# Side chains at a minibinder interface

The target is a metal-binding protein from Pannonibacter.

Target sequence: MTIQGPALAGTPVPAPVQAISQTEGTSPSHHLTICVTCRDTQTGERLGFDLGTALASALQQDAHWTVSGVECMAACGQPCAVALTAQAKTGWLFGHLTLEDVPDIAAFARQYHGLADGWCKASERPGRMAKTALARIPAPGRTTAFEPAA

Starting minibinder: SSEREYEIALLMALKRVLRAVQAGLPAEERLRRIKRRFKDYPKMRRKAREFLRAHGLEDLWRKVFG

Structure prediction before any mutation:
């Protein structure tokens, strides 16, 4: 078998961003996920690692939360993308978030944890979280199923 | 939001201003964005001055905040 060409001699792919554990022995039920490959539209710089570090620190005492990075959430044209998810709750995808938004993101995470289904209207979200949502992804059990045609 | 959340976010934003200066990239607009976006944090003006002065960048602070 011939070796595929050495075309992959470029920069090694960075290791995946590890989740920062907030407490040992607790299985976090809520997930804050940050795109680490998004580039700021004005500077071209990647903000996701700094944003994730800041949010992990801000939520350090909130044992329910895991803050994690991912390489893509299909929203790199809307940097920086941040998602909130939890079992049986609506998911949220936000864009256009930057380091200045960390207090509002953390406040919304705490609000979201306190919402049984994770839903609230935009006017109830803190700061720029009120106007930067890109999508809401309903929880599977909160939808009406279509029956297949026989 | 807590004081800790503002302080963490502000420090990281200011470090990016410093990196822009060190790379010869535009830094003034980044600092103006900090001034605008952190306006609800009462210590922001002072903490930004302390950080920038510590890195020899007080003139940048005066341009934006003075």
């Amino acid at each position: 078998m011939t070796i595929q060409g050495p075309a992959l001699a470029g920069t090694p792919v960075p290791a995946p961003v590890q989740a920062i554990s907030q407490t040992e022995g607790t299985s976090p039920s809520h997930h804050l996920t940050i795109c680490v490959t998004c580039r700021d539209t004005q500077t071209g710089e990647r903000l996701g690692f700094d944003l994730g570090t800041a949010l992990a620190s801000a939520l350090q005492q909130d044992a329910h939360w895991t803050v994690s990075g991912v390489e893509c959430m299909a929203a790199c044209g809307q940097p920086c993308a941040v998602a909130l998810t939890a079992q049986a709750k609506t998911g949220w995808l936000f864009g256009h978030l930057t380091l200045e938004d960390v207090p509002d993101i953390a406040a919304f995470a705490r609000q979201y944890h306190g919402l049984a289904d994770g839903w609230c209207k935009a006017s109830e979200r803190p700061g720029r979280m009120a106007k930067t949502a890109l999508a809401r992804i309903p929880a599977p059990g909160r939808t009406t199923a279509f029956e297949p045609a026989a | 939001s807590s004081e800790r959340e503002y302080e963490i976010a502000l420090l990281m934003a200011l470090k990016r201003v410093l990196r822009a200066v060190q790379a010869g990239l535009p830094a003034e607009e980044r600092l103006r964005r900090i001034k605008r976006r952190f306006k609800d944090y009462p210590k922001m003006r002072r903490k930004a001055r302390e950080f920038l002065r510590a890195h020899g960048l007080e003139d940048l602070w005066r341009k934006v905040f003075g």

All structures and binding effects described here, however believable, are computed predictions rather than measurements.

## 1. E5→P

What happens when E5→P puts a proline in the binder's first helix? The change is expected to hurt. E5 rests against target A58 and P103 and forms a salt bridge with target R110, whereas the variant cannot be placed reliably. Proline removes the charge and tends to disturb helices, and either could be responsible.

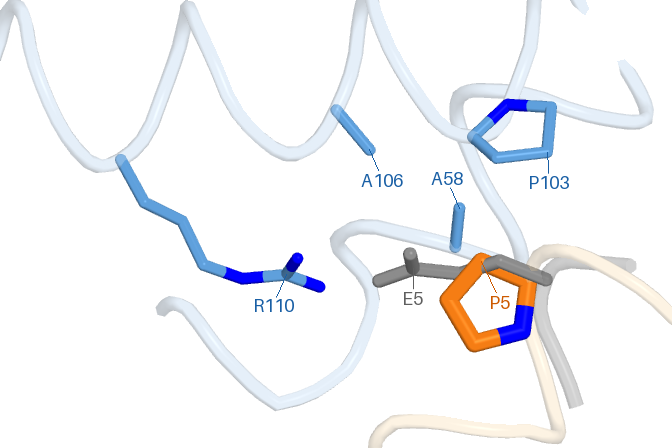
E5→P is shown with target A58, P103, A106 and R110, the old side chain in gray, the new one in orange and the target's residues in blue. The close-ups each come from a single predicted structure, whose polar contacts are dashed; only those that persist from model to model count as bonds in the text.

## 2. Y6→L

How does Y6→L, one step along the helix, fare? It too is expected to hurt, so the start remains the working design. Y6 lies against target P103, and with leucine the binding arrangement becomes uncertain. Aromatic rings often sit well on proline, a fit that leucine may not reproduce.

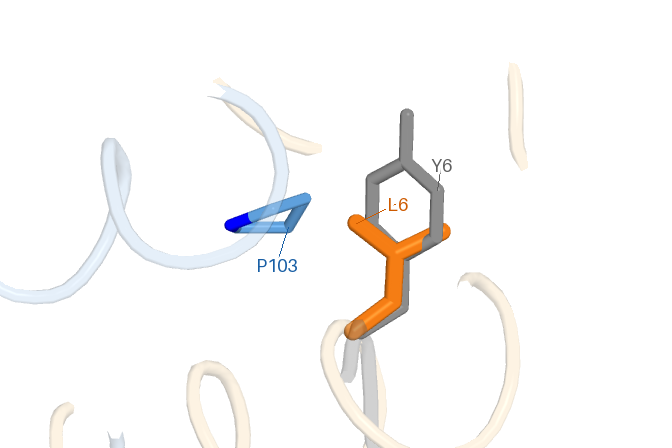
Y6→L is shown beside target P103, with the variant overlaid on the earlier design's pose.

## 3. L25→R

What does L25→R do in the loop after the binder's first helix? It is expected to help, and joins the working design. Leucine has no lasting contact with the target, while arginine reaches target E45 to form a salt bridge, the likely source of the gain. Other contacts shift too: binder R4, for instance, trades a hydrogen bond to target Q60 for one to the backbone of target A58.

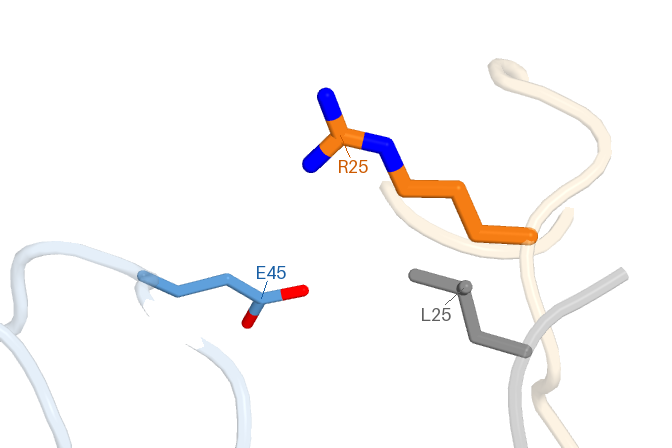
L25→R is shown with target E45.

## 4. R4→E

What if R4→E reverses a charge early in the first helix? This is expected to hurt badly, and R4 stays. The arginine donates hydrogen bonds to the backbone of target S57 and A58, and the variant finds no dependable placement. A negative charge might seem attractive with target R110 nearby, but glutamate cannot donate those bonds, which probably matters more.

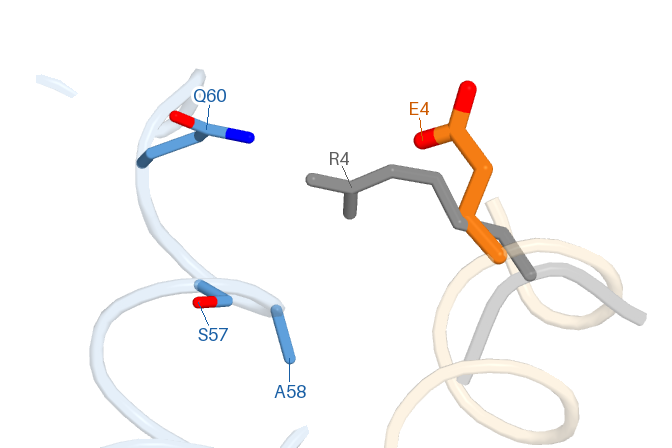
R4→E appears with target S57, A58 and Q60.

## 5. R4→L

How does an uncharged replacement, R4→L, compare with the working design? It is also expected to hurt greatly. Leucine removes any repulsion from target R110 but offers no side-chain hydrogen bonds, and the binder's position is again unresolved. Both variants suggest that arginine's hold on the target backbone outweighs the nearby like charge.

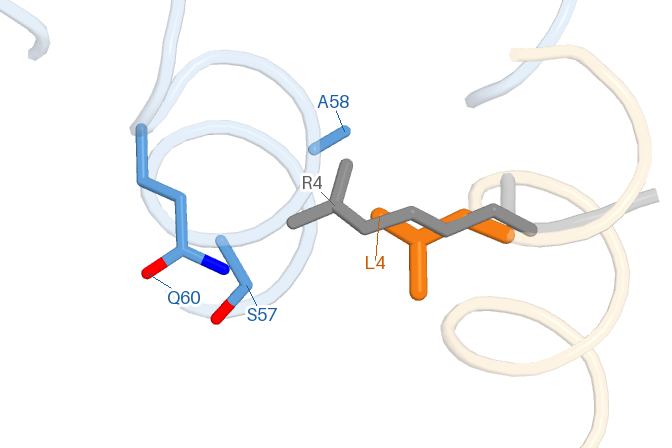
R4→L appears with target S57, A58 and Q60.

## 6. E5→D

What comes of shortening a first-helix side chain by one carbon, with E5→D? The change is expected to help a great deal and is carried forward. In this setting both residues touch target P103 and form a salt bridge with target R110, so the contacts do not explain the difference. Perhaps the shorter side chain gives up less freedom in making the same bridge.

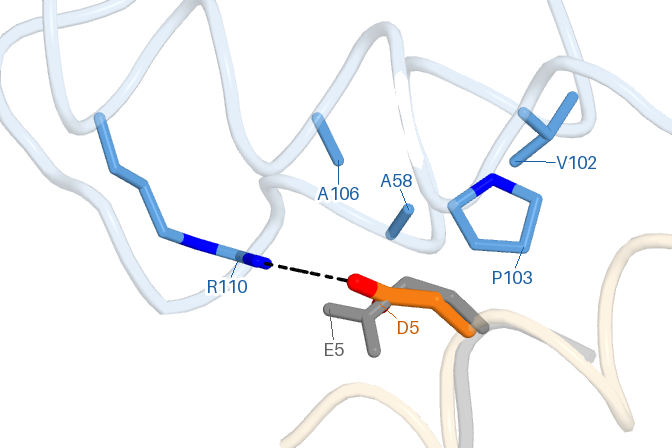
E5→D is drawn among target A58, V102, P103, A106 and R110.

## 7. R25→N

What does R25→N, a neutral polar residue in the loop, bring? It is expected to hurt severely, and the working design keeps arginine. Asparagine loses the salt bridge to target E45 and makes no stable contact of its own. That bridge seems important in this particular design, and gains elsewhere, such as binder R37 pairing with target D101, do not compensate.

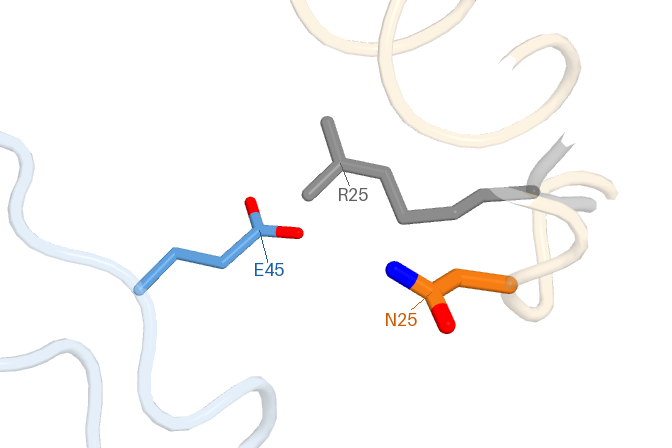
R25→N is drawn with target E45.

## 8. R30→E

How does the second helix respond to the charge reversal R30→E? It is expected to make little difference and is not adopted. R30 forms a salt bridge with target E45, whereas glutamate only grazes target T43. Binder R16 and R25 also pair with target E45, which may make the bridge from R30 dispensable.

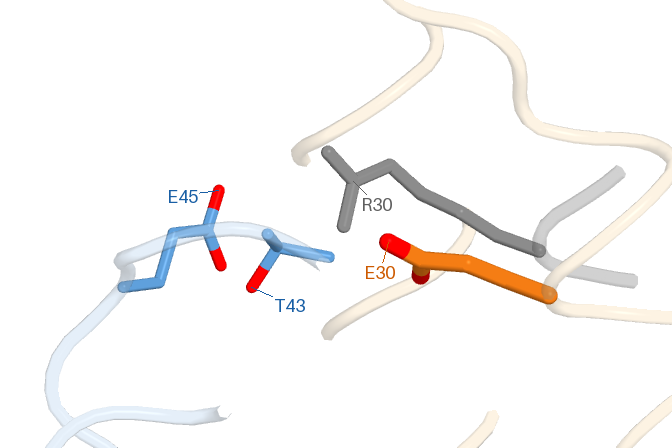
R30→E is shown with target T43 and E45.

## 9. R16→H

What follows from R16→H, later in the first helix? This change is expected to hurt considerably, so R16 remains. Arginine forms salt bridges with target E45 and D50, hydrogen-bonds to the backbone of target R46, and lies against target L47 and D50. Histidine touches target L47, D50 and L99 and hydrogen-bonds to D50. Shorter and mostly neutral, it loses the salt bridges and the backbone bond, which likely explains the cost at this acidic patch.

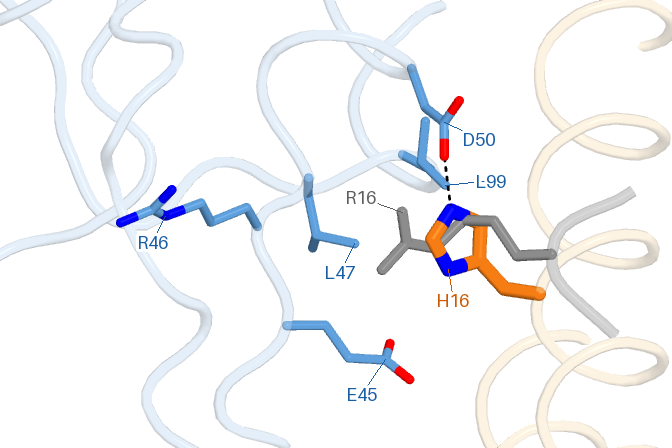
R16→H is shown among target E45, R46, L47, D50 and L99.

## 10. R25→I

What about a branched hydrophobic residue in the loop, with R25→I? It is expected to hurt sharply and is set aside. Isoleucine cannot replace the salt bridge to target E45, a plausible cost in this design, though the modelled complex is too uncertain to reveal any new contacts.

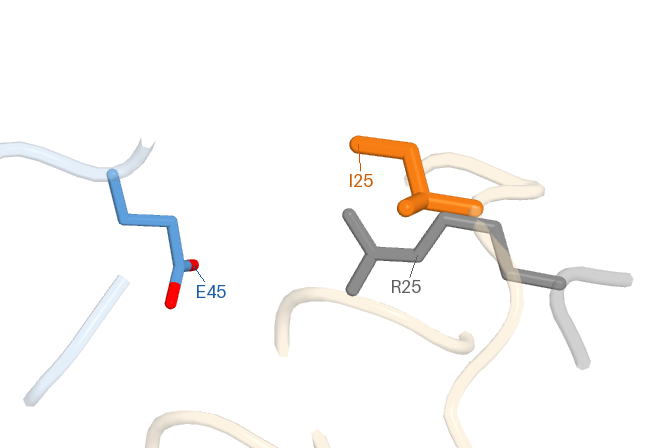
R25→I appears beside target E45.

## 11. M12→H

How does M12→H play out in the middle of the first helix? It is expected to hurt, and methionine stays. M12 nestles against target D50, T53, A54 and L99, and histidine keeps all but D50. A rigid, more polar ring may follow this surface less closely than a flexible hydrophobic chain does.

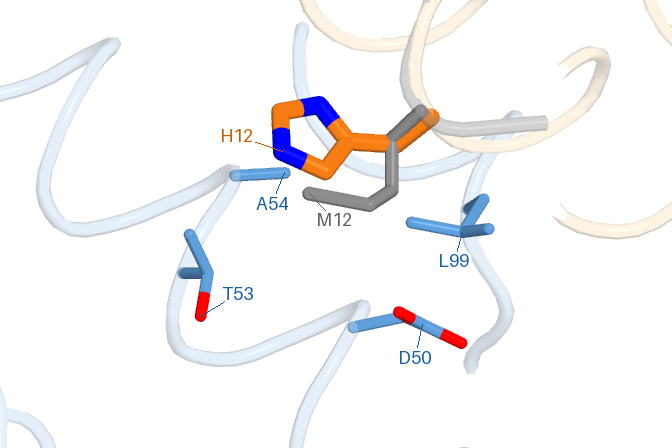
M12→H appears with target D50, T53, A54 and L99.

## 12. A13→M

What happens when A13→M enlarges the next residue in the helix? The change is expected to help and enters the working design. Alanine scarcely reaches target L99, while methionine settles against target L99 and E100, probably filling unused space. Binder S1 and A9 also gain contact with target P103, although binder R37 loses its salt bridge to target E100 and binder F38 no longer touches that residue.

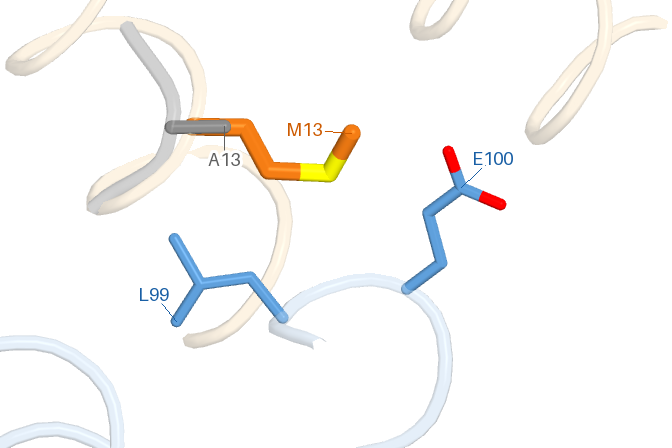
A13→M is drawn with target L99 and E100.

## 13. R25→N

With M13 in the binder, what does the loop change R25→N do? It is expected neither to help nor to hurt appreciably, and arginine is retained. The bridge to target E45 disappears just as in trial 7, so the local contacts do not explain the different outcome. The added packing from M13 may leave the binder less dependent on its loop.

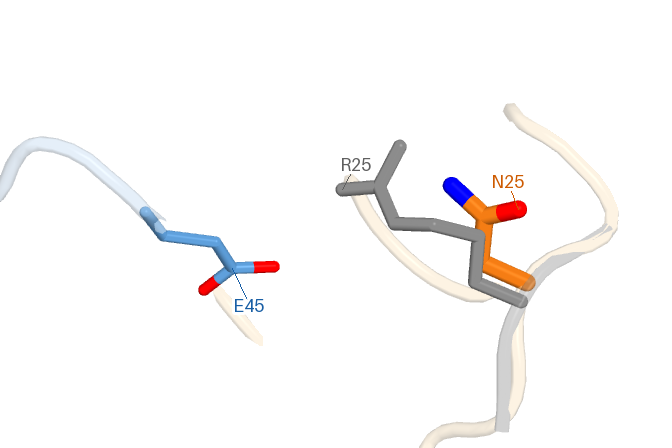
R25→N is shown beside target E45.

## 14. M12→N

Where does M12→N, a small polar residue in the first helix, lead? It is expected to hurt substantially and is dropped. Methionine here touches target D50, T53 and L99, but asparagine reaches only L99. One helical turn away, binder R16 loses its hydrogen bond to the backbone of target R46 and its packing against target L47 and D50. M12 may therefore both cover the target surface and help seat its neighbour.

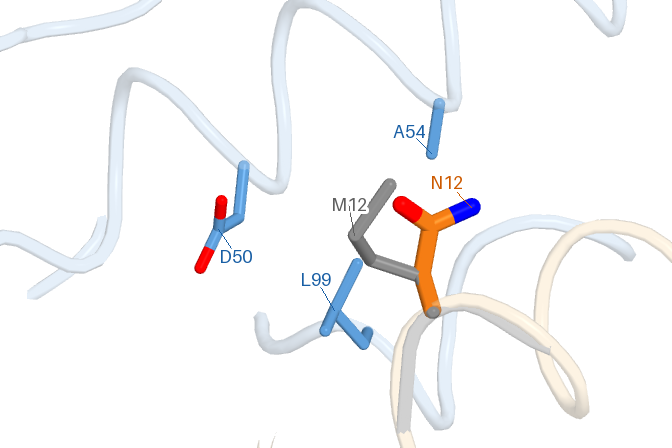
M12→N is shown with target D50, A54 and L99, with the old binder overlaid on the new pose.

## 15. M13→V

How does M13→V, a shorter hydrophobic residue in the same helix, fare? The swap is expected to hurt, so M13 stays. Both side chains touch target L99 and E100, which leaves the cause unclear. Elsewhere, binder R16 loses packing against target D50, and binder R37 exchanges its contacts with target E100 for a bridge to target D101. These shifts, or valine's weaker preference for helices, could contribute.

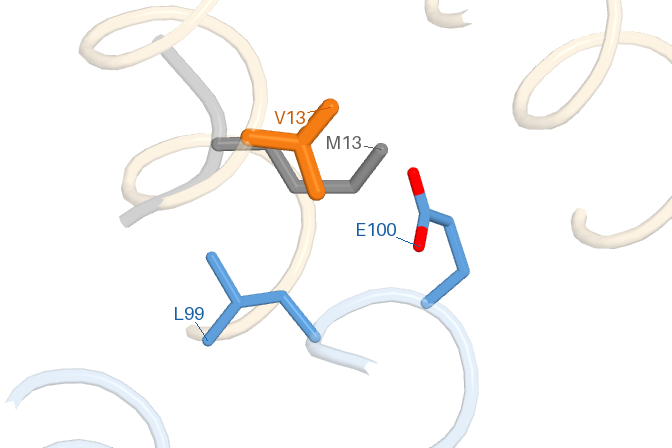
M13→V appears with target L99 and E100.

## 16. R25→E

What if R25→E reverses the charge at the loop position? Binding is expected to stay about the same, and the working design is unchanged. Glutamate gives up the bridge to target E45 and finds no regular partner. As in trial 13, the binder carrying M13 appears able to do without that bridge.

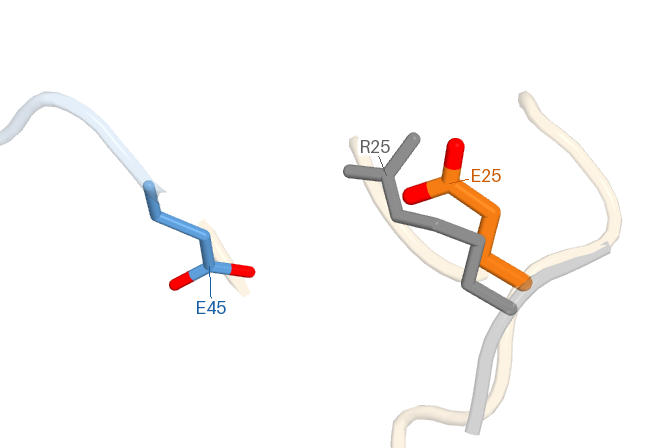
R25→E is drawn beside target E45.

## The resulting design and what the target asks of it

The best design overall carries E5→D, A13→M and L25→R. It is predicted to bind far better than the start, with a confidently modelled interface.

Final sequence: SSERDYEIALLMMLKRVLRAVQAGRPAEERLRRIKRRFKDYPKMRRKAREFLRAHGLEDLWRKVFG

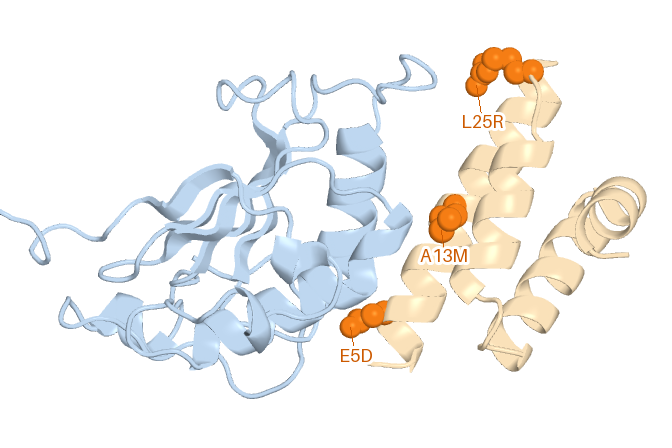
The whole final complex is shown with the target in pale blue, the binder in pale orange and the side chains that differ from the start as orange spheres.

The predictions favor an interface carried mainly by the binder's first helix. Near its beginning, they prefer arginine at position 4 to hydrogen-bond with the backbone of target S57 and A58, aspartate at 5 to pair with target R110, and tyrosine at 6 against target P103. In the middle, they favor long, flexible hydrophobic side chains, with methionines at 12 and 13 around target L99. Further on, they favor arginine at 16, facing the acidic target residues E45 and D50.

Arginine at binder position 25 is expected to help when position 13 is alanine but matters little once M13 is present, and position 30 tolerates a charge reversal where tested. The predictions argue against proline at 5, leucine at 6, glutamate or leucine at 4, polar residues at 12, small side chains at 13 and histidine at 16.